# Recognition of a Rap1a domain protein by a helical minibinder

The surface covered by the binder in this case combined aromatic side chains with arginines, spread over helices and neighbouring loops. It belonged to a Rap1a immunity protein domain-containing protein from Phenylobacterium, and the binder was a chain of 77 residues. All structures and binding effects described here were computed, and none was measured.

Target sequence: MLWLMALTVVTALPPPVPTHPGFVDAAQLAAICSADGPEAEGPRALCLGYVTGAVDQLLARVPGRRPATVCPPADLTPKAAVDAVMRYARFAATGKGIGAADFVRFALERAYPCPVDRSRR

Starting binder sequence: MNLGAVSFSELKEILKEDPEEALDYYKKHVEGLEPGPELREKAKRIIEKYAENPDEEVTDEDVDIVFFVFKAESRPQ

Computed backbone of the complex, before any changes:
């Protein structure tokens, strides 16, 4: 005899409209970039491609909505960008809500901050 | 002030000069959110350390932990 078939009838609040979470999160990027061992060439090439694409998008943005927050040297190399991201990889796995592109930006903001410059107002 | 948006150097200065501002920001915007509990708790202990010990030297390792916790937990919108 089931005394408590709970009447969990019902009320559907409408679900929030889903948004696309991005294709890669920070933990996935850190894992790809950390690949080691006999087959690491493929994952390392993917890491380089993702990071350089994210940096190019970051640096190519029209700054009309927000001031620039990443000021790398003119001779920044793709490897230097990956190295900057990997320096902070220990922080990637802790925030499952952090997208990989945001994490690249955070790492580069740490590695290549813009000067505090009141003359650029 | 949105401490998730400040530079590493500005955050280091805040932790030296006014760690109570950083603690207030943590309590209002970070506590109870992601990332995982270990780094959040470590960031809180770091901020409390500087609030309780004004003569303590602020290290870059400590600032990195707070910086990335504030970045990860800040909601830009």
């Amino acid at each position: 005899m089931l005394w408590l078939m709970a009447l969990t009838v019902v009320t559907a609040l409408p679900p929030p409209v889903p948004t696309h979470p991005g294709f890669v999160d920070a933990a996935q990027l850190a894992a790809i970039c950390s690949a080691d061992g006999p087959e690491a060439e493929g994952p390392r090439a993917l890491c380089l491609g993702y990071v350089t694409g994210a940096v190019d998008q970051l640096l190519a943005r029209v700054p009309g909505r927000r001031p620039a927050t990443v000021c790398p040297p003119a001779d920044l190399t793709p490897k230097a960008a990956v190295d900057a991201v990997m320096r902070y990889a220990r922080f990637a796995a802790t925030g499952k809500g952090i997208g990989a592109a945001d994490f690249v930006r955070f790492a580069l903001e740490r590695a290549y901050p813009c000067p505090v410059d009141r003359s650029r107002r | 002030m949105n401490l998730g948006a400040v530079s590493f150097s500005e955050l280091k200065e805040i932790l030296k000069e006014d760690p109570e501002e950083a603690l207030d920001y943590y309590k209002k915007h970070v506590e109870g959110l992601e990332p995982g509990p270990e780094l959040r708790e470590k960031a809180k202990r770091i901020i409390e350390k500087y609030a309780e010990n004004p003569d303590e030297e602020v290290t870059d390792e400590d600032v990195d932990i707070v910086f990335f916790v504030f970045k990860a937990e800040s909601r830009p919108q």

The target's helices supplied the rings of Y88, F91, F103 and F106, along with the charges of R87, E109 and R110. Its loops added K96, I98, R118 and R121. The starting binder could not be placed on the target with confidence. Every substitution was made in the binder, and each design was compared with its parent, the best design up to that point.

## E34Y, F68M and K71Q

Together, E34Y, F68M and K71Q were predicted to disfavor binding. They added a ring to a loop and removed a ring and a positive charge from helix 4. Neither design had a reliable placement, so contacts could not explain the decline.

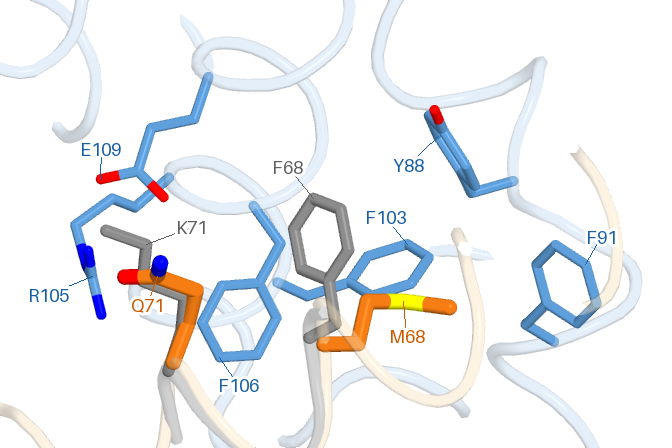
F68M and K71Q near target Y88, F91, F103 and F106, with the parent laid onto the new pose, old side chains gray, new ones orange and target residues blue. The close-ups each come from a single predicted structure, whose polar contacts are dashed; only those that persist from model to model count as bonds in the text.

## F8W

F8W made the binder looser than its parent in the prediction. The position of the binder remained uncertain, leaving it unclear why the larger ring was unwelcome in helix 1.

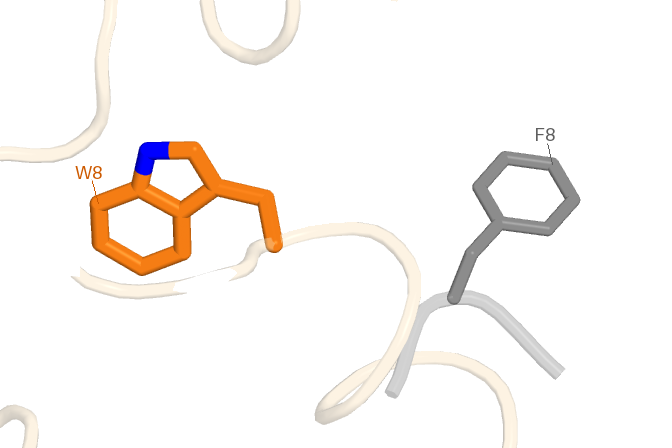
F8W with the parent laid onto the new pose and no target residue close enough to draw.

## F8R, E34A and F68L

With F8R, E34A and F68L, predicted binding deteriorated. Helices 1 and 4 each lost an aromatic ring and a loop lost an acid, but no dependable model of the complex showed which mattered.

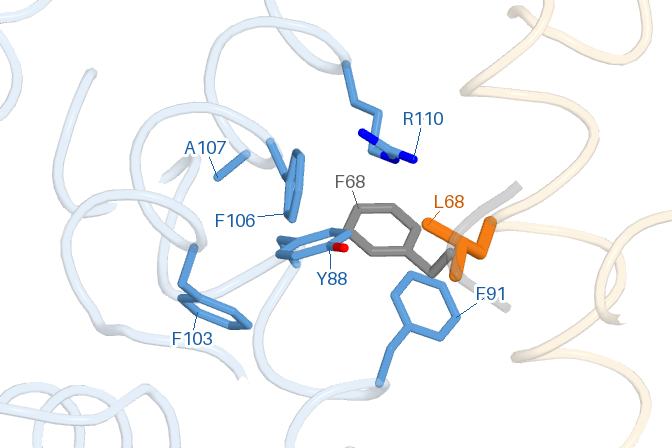
F68L among target Y88, F91, F103, F106 and R110.

## F8Y, F67I and K71L

The combination of F8Y, F67I and K71L was computed to work against binding. It added a hydroxyl to helix 1 and put aliphatic side chains in place of a ring and a charge in helix 4. The binding mode again went unresolved.

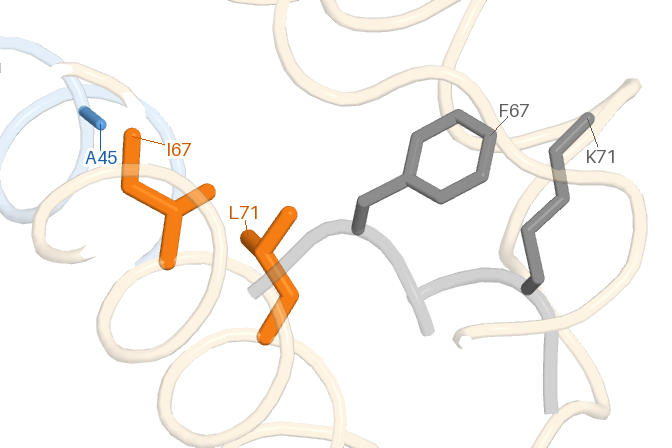
K71L and F67I with target A45, the parent laid onto the new pose.

## E10D, G36S and D64E

E10D, G36S and D64E gave a binder predicted to be looser. They shortened an acid in helix 1, replaced a flexible loop glycine and lengthened an acid in helix 4. Charge was conserved, and no trustworthy contacts accounted for the loss.

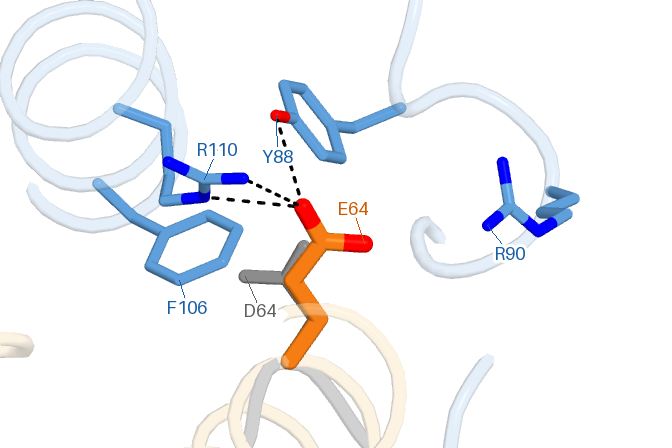
D64E near target Y88, R90, F106 and R110, with the parent laid onto the new pose.

## D60E

For the D60E variant, predicted binding stayed about the same. The longer acid in helix 4 formed a salt bridge with target R110, but that pairing brought no clear advantage, and the starting binder remained the parent.

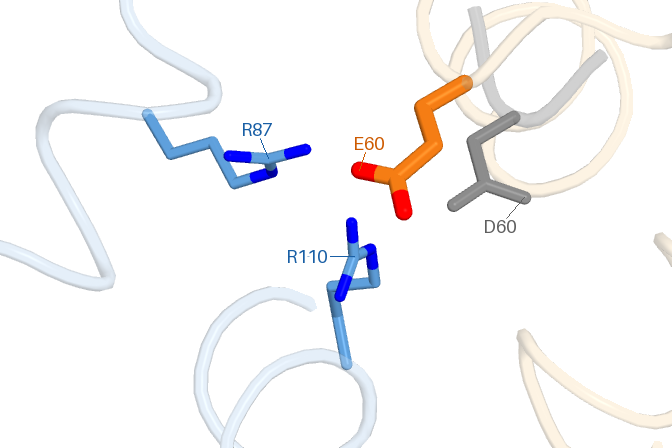
D60E beside target R87 and R110.

## E34K, P35L and K71I

E34K, P35L and K71I were predicted to hinder binding. A loop charge was reversed, the adjacent proline was removed and a helix 4 lysine became hydrophobic. With no credible placement, the cause stayed unknown.

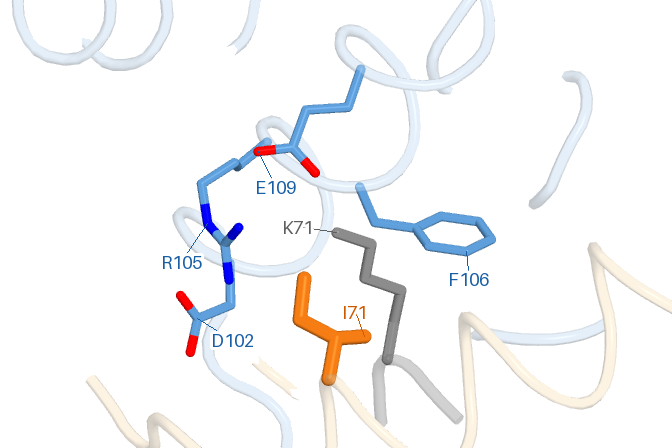
K71I near target D102, R105, F106 and E109.

## I65R

I65R made the binder tighter in the prediction, and this design became the parent. The binder now had a defined position, with R65 of helix 4 lying against target F91. Arginine can rest its aliphatic stem or flat guanidinium group on a ring while remaining partly exposed to water, which may have suited this site better than isoleucine did.

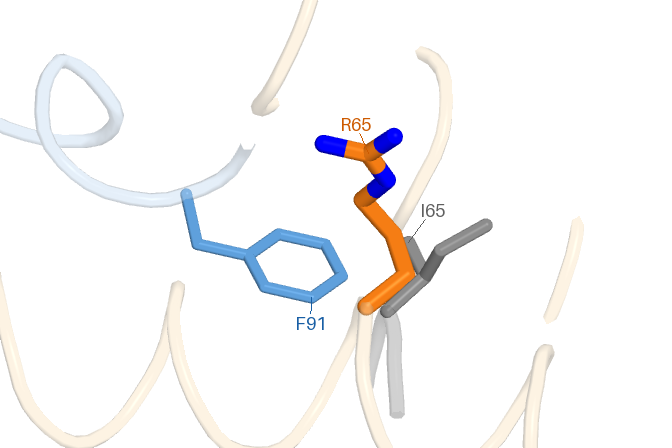
I65R beside target F91.

## G36N, E61N and P76L

With G36N, E61N and P76L, predicted binding improved, and all three were kept. The binder's loop residue G36 had only grazed target T94, whereas N36 hydrogen-bonded to the backbone of target A93. In helix 4, E61 had lacked a steady partner, but N61 hydrogen-bonded to target R90. Near the binder's end, L76 brushed target R66, where proline had made no lasting contact. The new hydrogen bonds plausibly helped, although the gain could not be divided among the substitutions.

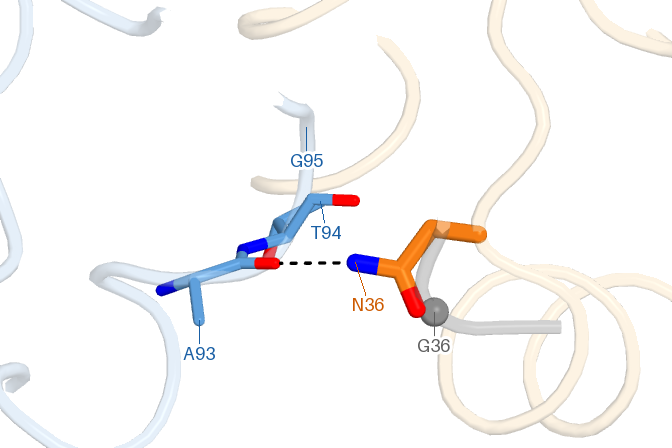
G36N beside target A93, T94 and G95.

## F68L, V69R and A72L

F68L, V69R and A72L in helix 4 were predicted to disfavor binding strongly. In the parent, F68 had nestled among target Y88, F91, F103, F106, A107 and R110. The binder's V69 had touched target T94, and its A72 had met target T94 and I98. The variant could no longer be placed reliably. Losing the central ring while enlarging its neighbours probably spoiled a close fit.

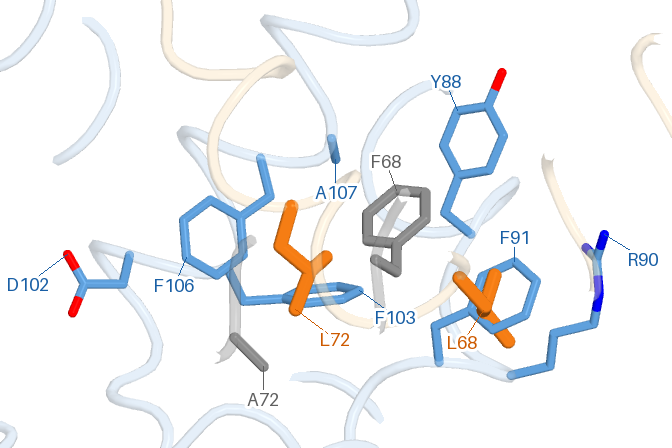
F68L and A72L near target Y88, F91, F103 and F106, with the variant laid onto the parent's pose.

## D60E, N61R and V69F

D60E, N61R and V69F made the binder much looser in the prediction, and its placement became uncertain. In the parent, D60 had skimmed target R110, N61 had hydrogen-bonded to target R90 and V69 had rested on target T94. Since D60E alone had been neutral in the starting binder, likelier causes were repulsion between the new R61 and target R90 or crowding by F69.

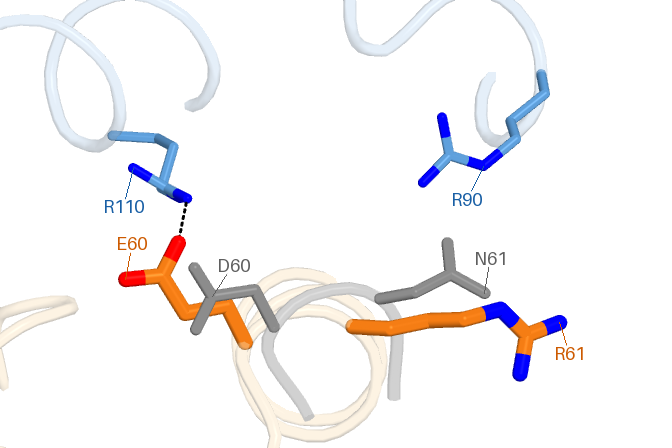
D60E and N61R near target R90 and R110.

## R65N, A72L and L76P

For the variant with R65N, A72L and L76P, predicted binding deteriorated. N65 still touched target F91, though asparagine offers less surface than arginine. Leucine at binder position 72 kept the contact with target I98 but exchanged T94 for F106, and P76 gave up the faint contact with target R66. Leucine could evidently be accommodated at 72, but no single cause of the decline stood out.

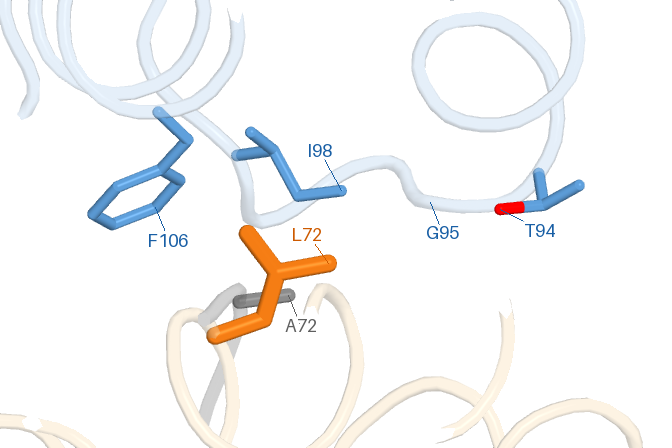
A72L among target T94, G95, I98 and F106.

## F68M, A72E and L76F

F68M, A72E and L76F were computed to impair binding severely, leaving no well-defined complex. Flexible methionine replaced the ring that had sat in the target's aromatic cluster, and an acid replaced the alanine next to hydrophobic target I98. Either seemed a more probable cause than the change at L76, which had only brushed target R66.

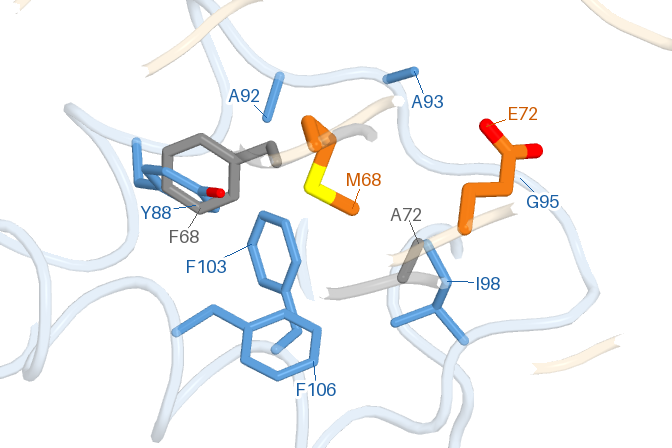
F68M and A72E near target Y88, I98, F103 and F106.

## A5E, D24E and P37K

A5E, D24E and P37K yielded a binder predicted to be tighter, and it became the parent. These positions, in a loop, helix 2 and helix 3 respectively, had no steady target contact before or after. Elsewhere, binder L76 settled against target I98, while binder R75 approached the like charge of target R105. The benefit was presumably indirect, and the contacts did not fully explain it.

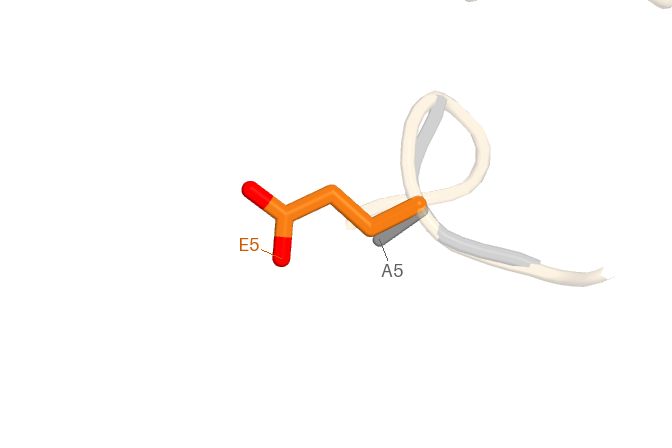
A5E, with no target residue close enough to draw.

## P35D, D60E and E73F

With P35D, D60E and E73F, predicted binding was essentially unchanged, so the parent was retained. The loop lost the contact between its P35 and target K96. In helix 4, E60 turned a glancing contact with target R110 into a salt bridge, and F73 reached target I98 where glutamate had found no partner.

The binder also shifted. Its N36 moved from target A93 and T94 to G95 and the backbone of K96, its D64 hydrogen-bonded to target Y88, and its E10 left target V116. Gains and losses apparently cancelled.

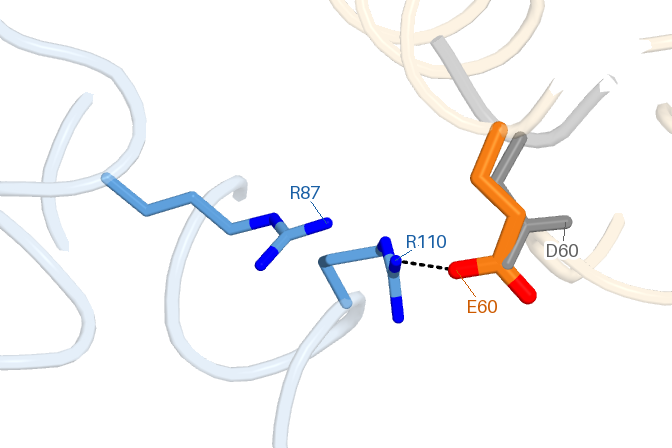
D60E beside target R87 and R110.

## L33S, T59S and E73F

L33S, T59S and E73F were predicted to favor binding and were carried forward. Neither loop position, 33 or 59, held a steady target contact before or after, while F73 again lay against target I98. As the binder shifted, its N36 left target A93 and T94 to rest on K96 and hydrogen-bond to that residue's backbone. Binder D64 gained a salt bridge with target R87, and binder E10 lost target V116.

A ring suits an isoleucine neighbour better than an acid does. However, E73F had also appeared in a neutral design and was never tried alone, so it could not take sole credit.

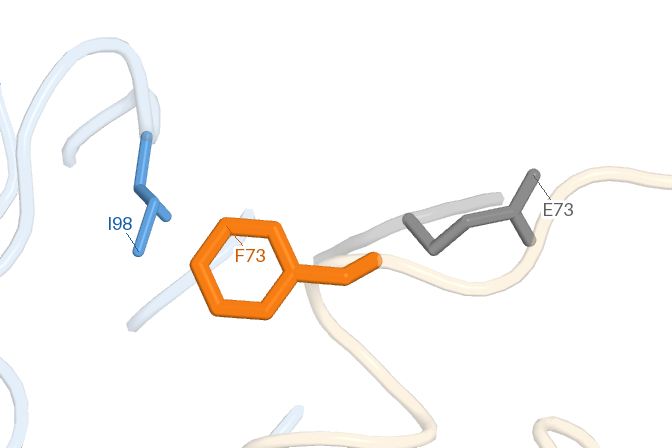
E73F beside target I98.

## R65K

R65K made the binder far looser in the prediction and was not kept. Lysine preserved both the positive charge and the contact with target F91, but the salt bridge between neighbouring binder D64 and target R87 disappeared. Arginine's broad, flat end may have held helix 4 in a position that lysine could not maintain.

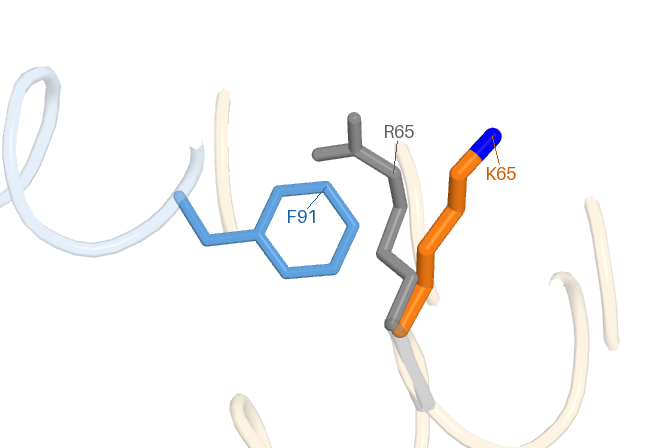
R65K beside target F91.

## What the target wanted from a binder

The best design carried A5E, D24E, L33S, G36N, P37K, T59S, E61N, I65R, E73F and P76L. Its predicted binding was far better than that of the starting binder, and its interface was modelled with confidence.

Final binder sequence: MNLGEVSFSELKEILKEDPEEALEYYKKHVEGSEPNKELREKAKRIIEKYAENPDEEVSDNDVDRVFFVFKAFSRLQ

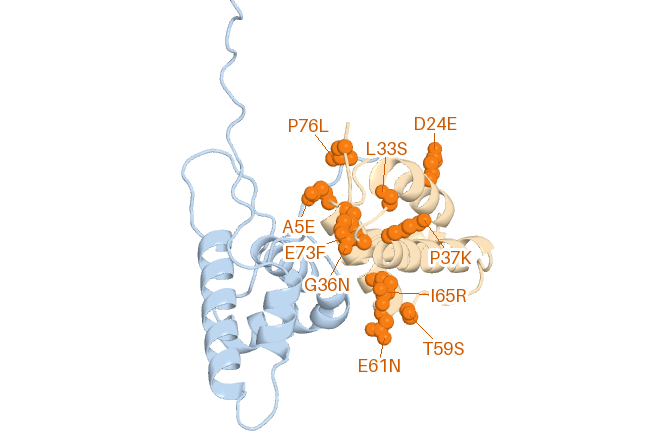
The final complex, with the target pale blue, the binder pale orange and side chains that differ from the start as orange spheres.

The predictions favored an interface built on helix 4. At its centre, binder F68 sat among target Y88, F91, A92, I98, F103 and F106, while binder F67 lay against target Y88 and R110. A small A72 and an aromatic F73 in the binder covered target I98. The clearest preference was for arginine at binder position 65, against target F91, where single substitutions showed it outperforming both isoleucine and lysine.

Around this core, the models favored complementary charges. Binder D64 paired with target R87 and R110 and hydrogen-bonded to Y88, while binder K71 lay along target F106 and paired with E109. Binder E10 and E21 formed salt bridges with target R118 and R121, respectively. The binder's P35 and N36 held the target loop at K96, and its F8 and M1 rested on target R110 and R121, respectively.

The predictions argued against lysine at binder position 65 and, in the starting binder, tryptophan at 8. Every design that replaced F68, V69, K71 or A72 also fared worse, although those substitutions always came in groups. Lengthening D60 to reach target R110 brought no clear predicted gain, so an added salt bridge was not by itself a sign of a better binder.